# Side-chain replacements in a minibinder against a Streptomyces MarR regulator

The target was a MarR-family DNA-binding transcriptional regulator from Streptomyces.

Target sequence: MRSSQSQLPIPGDPAEADAQAAEAIRSFAPDADIDAMLMIFGLVRAAERLQQDFEVSVQRPAGLTWASFRALFAVKTVGELTPLQLARLTNVSQASVSAVLNTLERKGLIQRSRSDKDGRSVTIQLTDYGHDVVGELFARNNAREAEWARALTARERGTLVRLLRKIRRHEVSTITDATRVVNGDVGTP

Starting minibinder: SDERLDFEVYPDEDADRVPRLSVEKGDDSYTFTATDKNGELILSNTKKKDADEDLPAAAFLFEMLFF

In silico complex, binder last:
């Protein structure tokens, strides 16, 4: 009779840990695609770490949410926008955009003005103070990006960007209509 | 071309489904154009360029909005 003995040492080498995990998983799921699992799990966990770090290190000290940061970035990049254009560009509801813009206006970062082009819509533009704040935020955000990027060589960074673009463009099979409510309806006019 | 950059944020082999972005250089401005995955125009904005902004930088920042 065999006793429970699968008390493998915790490996220090990530590749050895992956191999041990693969062996354990195959014992109860012999057809599992372990490489795919490790790829997806690793990507998701890395993204979670990055998002948390940027929130703590960049966004929160600036008194901004992610949505506010994206809105400022959009207006800086393309110039004046209507709230509708901003919602479509950032794929966010008009209600959420309105709340973000009210906050940014209270902080003196944006201003609203009437559009000359259609006479009735309001456009959003950065104030002079908003331009200065966005510039500082870009620099702080980029400095933090550079800190994280030091984990990789220049060649590895280039490869990762290419691979991430491949993943982002990859199209997967549509799940059943009963569970499909989530993706396609948001941001589609 | 050094006057215009066209690019796709989520390219795939079925081009009629991919959001498309364009940045075109004017005399002292950049024109940003985006269409959604159904081909409908999201925006066409012309902005006076910042003092140290060049066309590749403007295009890069525009692409980053979709991260």
């Amino acid at each position: 009779m065999r006793s429970s003995q699968s008390q493998l040492p915790i490996p220090g080498d990530p590749a050895e840990a992956d191999a041990q995990a693969a062996e354990a998983i195959r014992s109860f799921a012999p057809d599992a695609d372990i490489d795919a699992m490790l790829m997806i799990f690793g990507l998701v966990r890395a993204a979670e770490r990055l998002q948390q770090d940027f929130e703590v290190s960049v966004q929160r000290p600036a008194g901004l949410t992610w949505a506010s940061f994206r809105a400022l970035f959009a207006v800086k990049t393309v110039g004046e926008l209507t709230p509708l254009q901003l919602a479509r560009l950032t794929n966010v509801s008009q209600a959420s955009v309105s709340a973000v813009l009210n906050t940014l206006e209270r902080k003196g970062l944006i201003q609203r003005s009437r559009s000359d082009k259609d006479g009735r819509s309001v456009t959003i533009q950065l104030t002079d103070y908003g331009h200065d704040v966005v510039g500082e935020l870009f620099a702080r955000n980029n400095a933090r990006e550079a800190e994280w990027a030091r984990a990789l060589t220049a060649r590895e960074r280039g490869t990762l960007v290419r691979l991430l673009r491949k993943i982002r463009r990859h199209e997967v099979s549509t799940i059943t209509d009963a569970t499909r409510v989530v993706n396609g309806d948001v941001g589609t006019p | 071309s050094d006057e215009r950059l066209d690019f796709e944020v989520y390219p795939d082999e079925d081009a009629d489904r991919v959001p498309r972005l364009s940045v075109e250089k004017g005399d002292d401005s950049y024109t940003f154009t985006a269409t959604d995955k159904n081909g409908e125009l999201i925006l066409s904005n012309t902005k006076k360029k910042d003092a140290d902004e060049d066309l590749p930088a403007a295009a890069f920042l525009f692409e980053m909005l979709f991260f």

All structures and effects on binding here were a prediction model's best guesses, and none was measured.

## Step 1: L61N/F66Y

Leu61 in the binder's helix rested on target Phe73, and loop residue Phe66 on target Leu89. Replacing both had a neutral influence on predicted binding, so the starting design stayed. Asn61 still met Phe73, while Tyr66 only grazed target Arg70 and Leu89, suggesting that neither original side chain was essential.

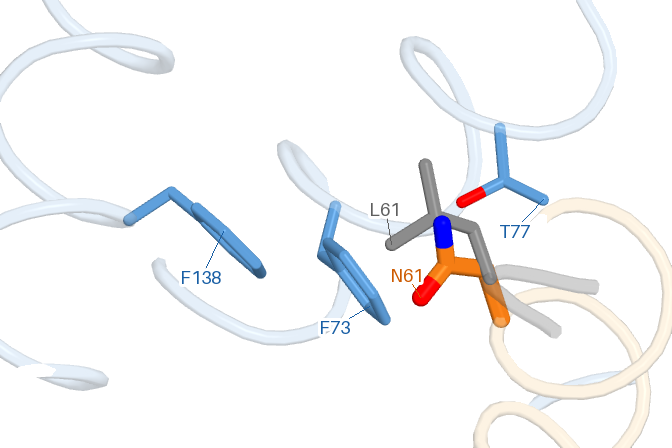
L61N beside target Phe73 and Thr77, with the old side chain gray, the new one orange and target residues blue. Here and below, any dashes link polar atoms that lie close in one sampled model; the description keeps to bonds found in a majority of the models.

## Step 2: K47R/L61A

Lys47, on the binder's fourth strand, lay along target Thr77 to Gly79 and hydrogen-bonded to the backbone of Lys76 and Thr77; Leu61 touched target Phe73. Under these replacements, predicted affinity moved upward, making this the best design so far.

Arg47 kept the packing and the Thr77 bond, Ala61 made only light contact, and binder Asn45 switched its hydrogen bond from the backbone of target Glu80 to that of Val78. The strand may have settled better, though neither replacement was tested alone.

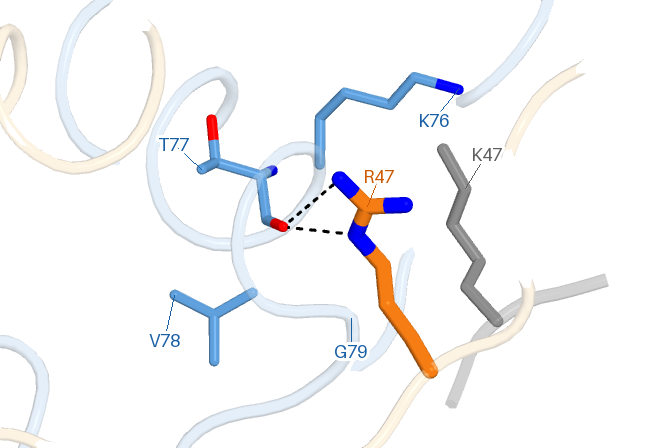
K47R beside target Lys76, Thr77, Val78 and Gly79.

## Step 3: R47N/L65H

Binder Arg47 bonded to target Thr77, while helix residue Leu65 covered target Phe73, Ala74 and Thr77. The prediction flagged a large affinity loss, and the pair was dropped. The binder could not be placed reliably. Asparagine was perhaps too short to stand in for arginine, and histidine too polar for a mostly hydrophobic patch.

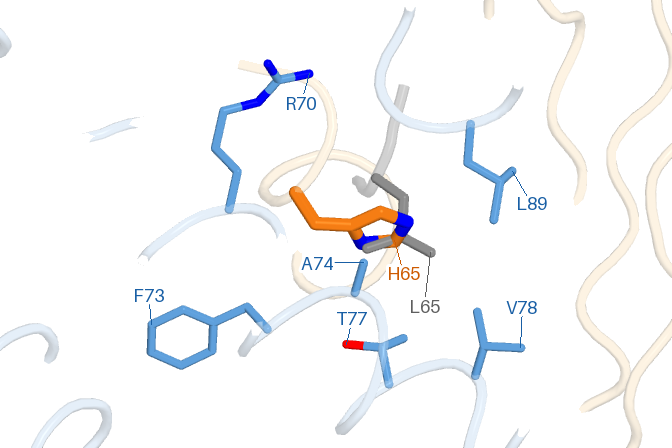
L65H among target Arg70, Phe73, Ala74 and Thr77.

## Step 4: E8Y/E13R

Neither Glu8, on the binder's first strand, nor loop residue Glu13 had a lasting target contact. The pair was neutral for modelled binding and was not kept. The pose shifted, but Tyr8 and Arg13 found no steady partners either, which probably explained the indifference.

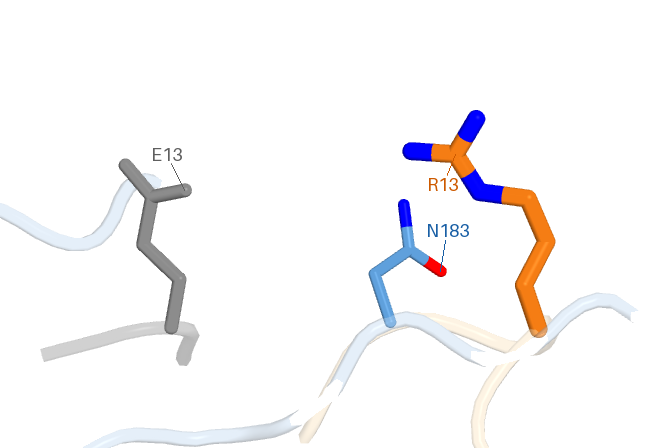
E13R near target Asn183, with the old binder laid onto the new pose.

## Step 5: F62W/F66E

Phe62 in the binder's helix sat against target Thr77 and Val78, and Phe66 against target Leu89. Computed affinity moved downward, so both replacements were discarded. No trustworthy pose emerged; the larger indole may have crowded the site, or glutamate may have been a poor neighbor for Leu89.

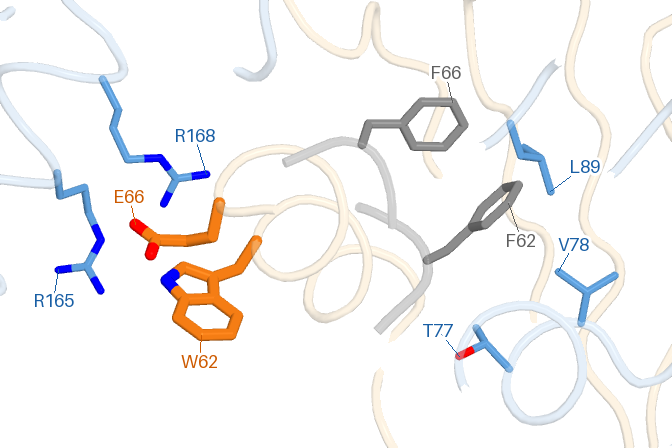
F62W/F66E laid onto the earlier design's pose, with target Thr77, Val78 and Leu89.

## Step 6: D12Q/F66V

Binder loop residue Asp12 had no steady partner at this point, and Phe66 leaned on target Leu89. These replacements were predicted to favor binding and joined the best design so far.

Gln12 stayed unengaged and Val66 only brushed Leu89, which binder Phe62 now reached. The smaller valine may have made room for that ring. Removing a charge that had started near target Glu171 could also have helped.

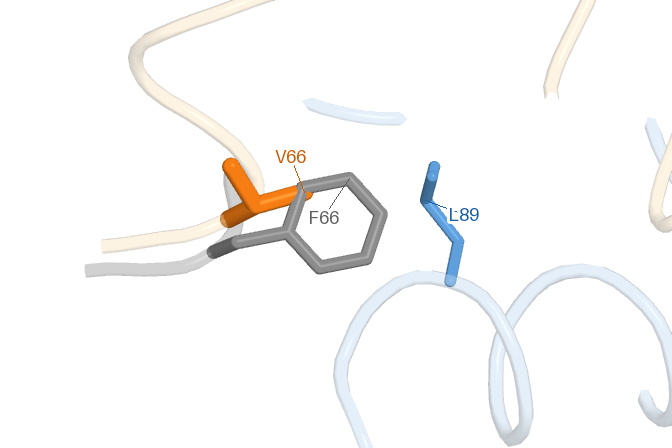
F66V beside target Leu89.

## Step 7: R47I/F67L

Binder Arg47 spanned target Thr77 to Gly79, and the terminal Phe67 lightly touched target Arg70. The model flagged an affinity loss, and neither replacement was kept.

Leu67 reached target Trp66, but Ile47 retained only Val78, and binder Tyr10 left target Arg168. Isoleucine's side chain cannot hydrogen-bond to the Thr77 backbone, a plausible part of the cost.

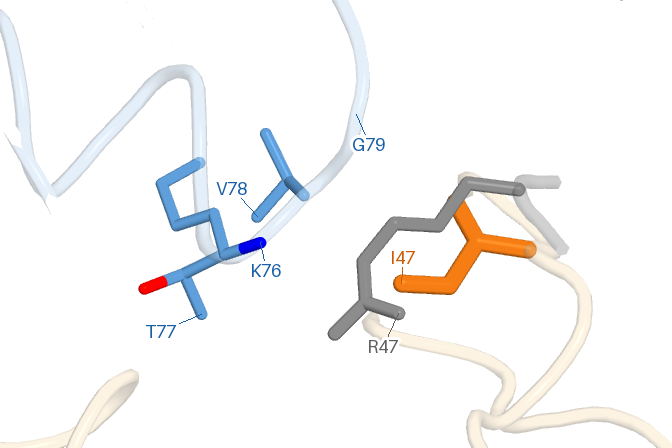
R47I with target Lys76 through Gly79.

## Step 8: L43I/N45G/D50M

On the binder's fourth strand, Leu43 contacted target Gln85 and Leu89, and Asn45 bonded to the backbone of target Val78. Loop residue Asp50 formed a salt bridge with target Lys76. The trio strongly disfavored predicted binding and was rejected.

There was no dependable pose to inspect. Glycine and methionine could not have supplied those polar interactions, and glycine may also have loosened the strand.

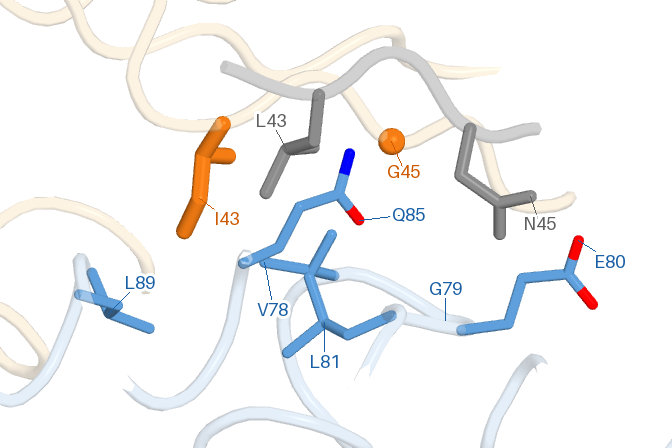
L43I/N45G near target Val78, Gln85 and Leu89.

## Step 9: E13I/L65I

Binder Glu13 had no regular partner. Leu65 touched target Phe73, Ala74, Thr77 and Leu89, with a backbone hydrogen bond to Arg70. Predicted affinity hardly moved, so the best design so far stood.

Ile13 remained unengaged. Ile65 lost Arg70 and Leu89 but held the rest, apparently enough for this site.

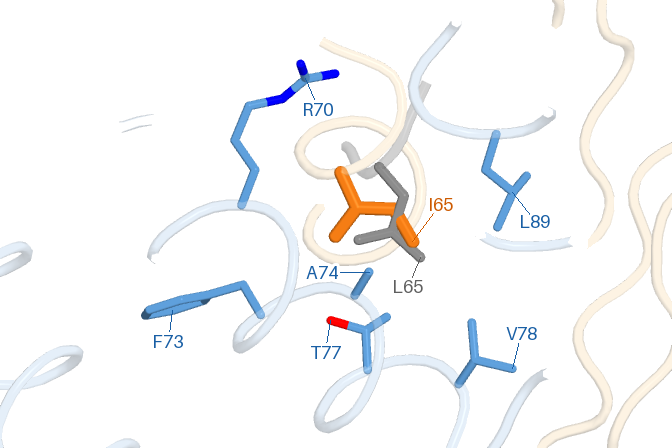
L65I with target Phe73, Ala74, Thr77 and Leu89.

## Step 10: R17Y/L65Y

Binder loop residue Arg17 skimmed target Asn91, and Leu65 occupied the patch around target Phe73. This pair was flagged for a computed affinity loss and set aside.

Tyr17 settled against Asn91, but Tyr65 only grazed target Arg70 and Ala74, and binder Tyr10 lost target Arg168. The phenol ring probably fitted poorly where an aliphatic side chain had sat.

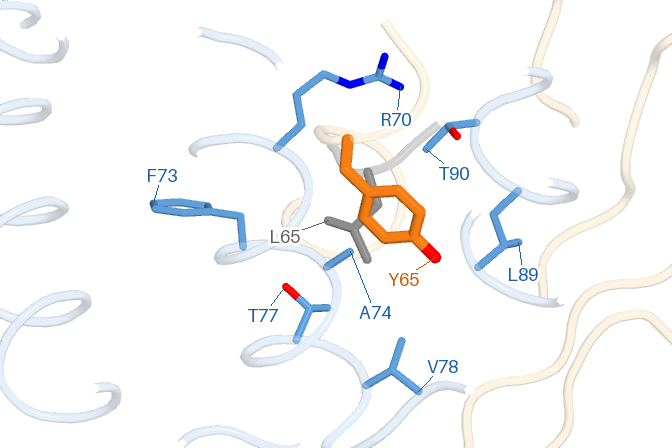
L65Y near target Arg70, Phe73 and Ala74.

## Step 11: F32I/N45E

Phe32, on the binder's third strand, covered target Thr77 and Val78, while Asn45 bonded to the Val78 backbone. The replacements disfavored modelled binding and were not carried forward.

In a shifted pose, Glu45 gained a salt bridge with target Lys117 but lost the backbone bond. Ile32 scarcely reached Thr77 and Val78, and binder Arg47 stopped packing against them. The new charge pair seemingly could not compensate.

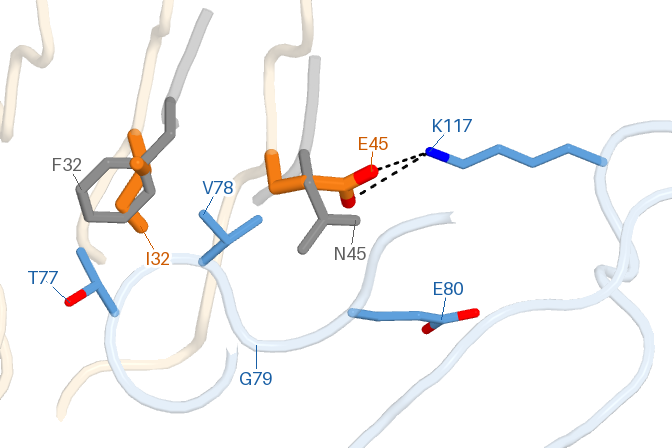
F32I/N45E with target Thr77, Val78 and Lys117.

## Step 12: R47Y/A58M

Binder Arg47 bonded to target Thr77, which helix residue Ala58 just brushed. Expected affinity fell steeply, and the pair was discarded. With no reliable pose, the cause remained uncertain, but two bulky newcomers may have crowded Thr77 while sacrificing arginine's bond.

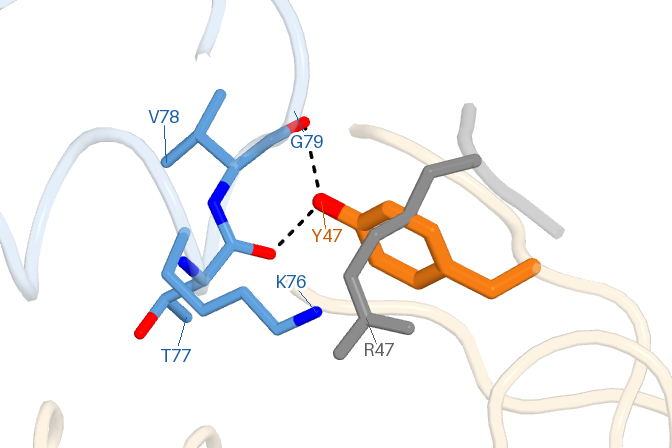
R47Y beside target Lys76 through Gly79.

## Step 13: R17N/F62Y/F67E

Binder Phe62 lay against target Thr77, Val78 and Leu89; Arg17 and Phe67 grazed target Asn91 and Arg70, respectively. The prediction flagged an affinity loss, leaving the best design so far unchanged.

The pose shifted. Asn17 made a backbone hydrogen bond to Asn91 and Glu67 skimmed target Gln51 and Trp66, but Tyr62 had no lasting contact. As with tryptophan earlier, position 62 may have lacked room for more than phenylalanine.

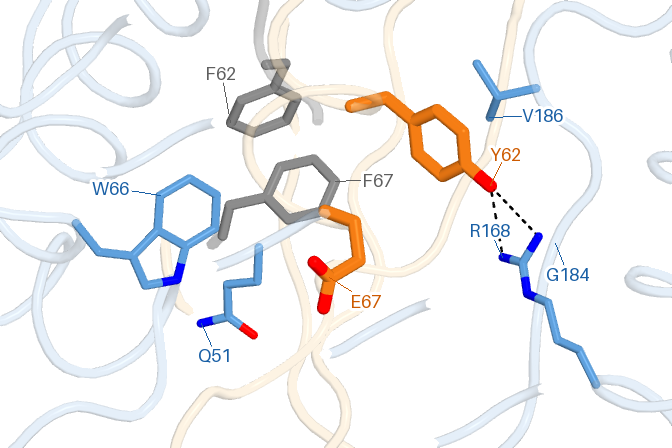
F62Y/F67E with target Gln51, Trp66 and Arg168, the old binder laid onto the new pose.

## Step 14: I42V/L65I

Ile42, on the binder's fourth strand, rested on target Arg88, and Leu65 on the patch around target Phe73. The pair favored predicted binding and became part of the best design so far.

Val42 kept Arg88 and added a backbone hydrogen bond to target Gln85, while binder Leu43 traded target Leu89 for Val78 and Leu81. Ile65 held Phe73, Ala74 and Thr77. Since L65I had been neutral alongside E13I, valine was the likelier contributor, perhaps by letting the strand approach more closely.

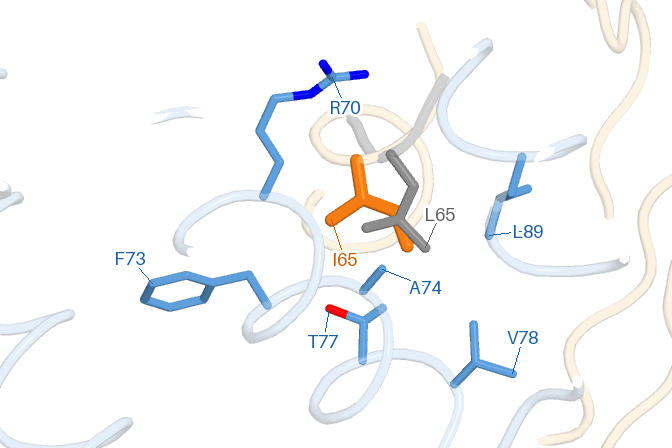
L65I against target Phe73, Ala74 and Thr77.

## Step 15: A15P/F60M/E63D

Binder loop residue Ala15 had no steady contact. In the helix, Phe60 brushed target Arg165, and Glu63 formed salt bridges with target Arg165 and Arg168. Computed affinity moved upward, and all three replacements were kept.

Asp63 retained only the Arg168 bridge, and neither Pro15 nor Met60 engaged the target. These contacts did not explain the gain, though proline may have stiffened its loop.

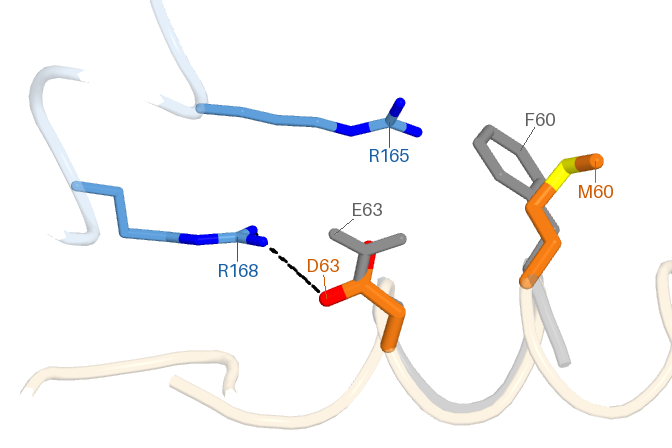
F60M/E63D near target Arg165 and Arg168.

## Step 16: F32L/D63I/F67I

Binder Phe32 covered target Thr77 and Val78, and Asp63 paired with target Arg168. Phe67 by now nestled against target Trp66, Arg70 and Thr90, its backbone bonded to that of Leu89. The model flagged a large affinity loss, and the trio was rejected.

Leu32 kept only Thr77, both new isoleucines lacked steady contacts, and binder Val9 to Pro11 lost their hold on target Arg168 and Arg169. Weakening several anchors together was the likely cause.

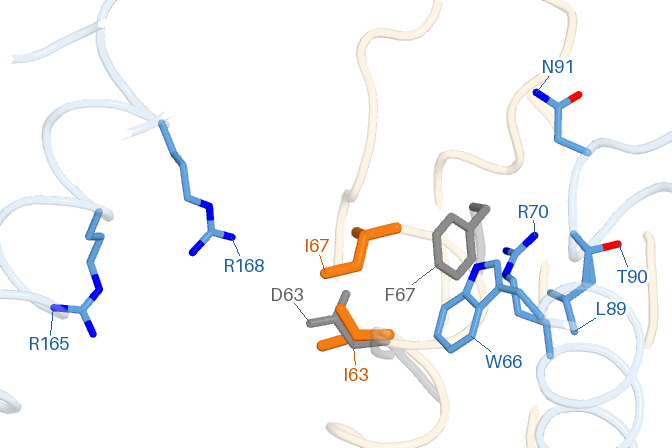
D63I/F67I with target Trp66, Arg70, Thr90 and Arg168.

## The resulting design and what this target wants

The best design overall came from step 15. It carried D12Q/A15P/I42V/K47R/F60M/L61A/E63D/L65I/F66V and was predicted to bind far better than the start, with a confidently modelled interface.

Final sequence: SDERLDFEVYPQEDPDRVPRLSVEKGDDSYTFTATDKNGELVLSNTRKKDADEDLPAAAMAFDMIVF

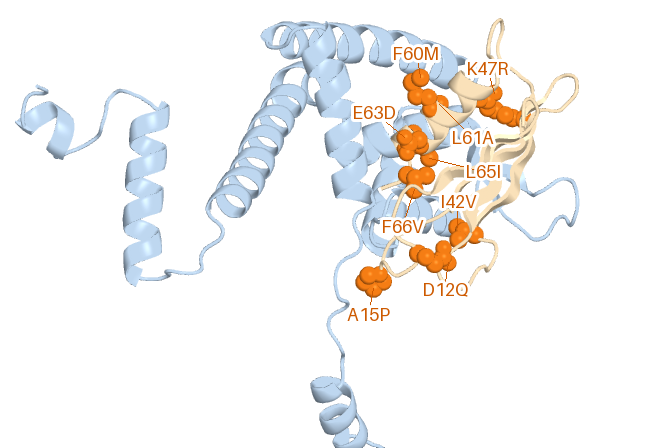
The final complex, with the target pale blue, the binder pale orange and side chains that differ from the start as orange spheres.

Because replacements always came in groups, preferences at single positions remained inferences. The predictions favored surrounding target Thr77 and Val78 with phenylalanines at binder positions 32 and 62, while Asn45 and Arg47 hydrogen-bonded to the target backbone. They also favored leucine or isoleucine at 65 against target Phe73, valine at 42 beside Leu43, and phenylalanine at 67. Acidic residues at 50 and 63 paired with target Lys76 and Arg168, and binder Tyr10 also rested on that arginine.

Small side chains sufficed at 61 and 66. Predicted binding suffered in designs that put polar rings at 62 or 65, swapped Phe32 or Phe67 for nonaromatic residues, or gave up the backbone-binding side chains at 45 and 47.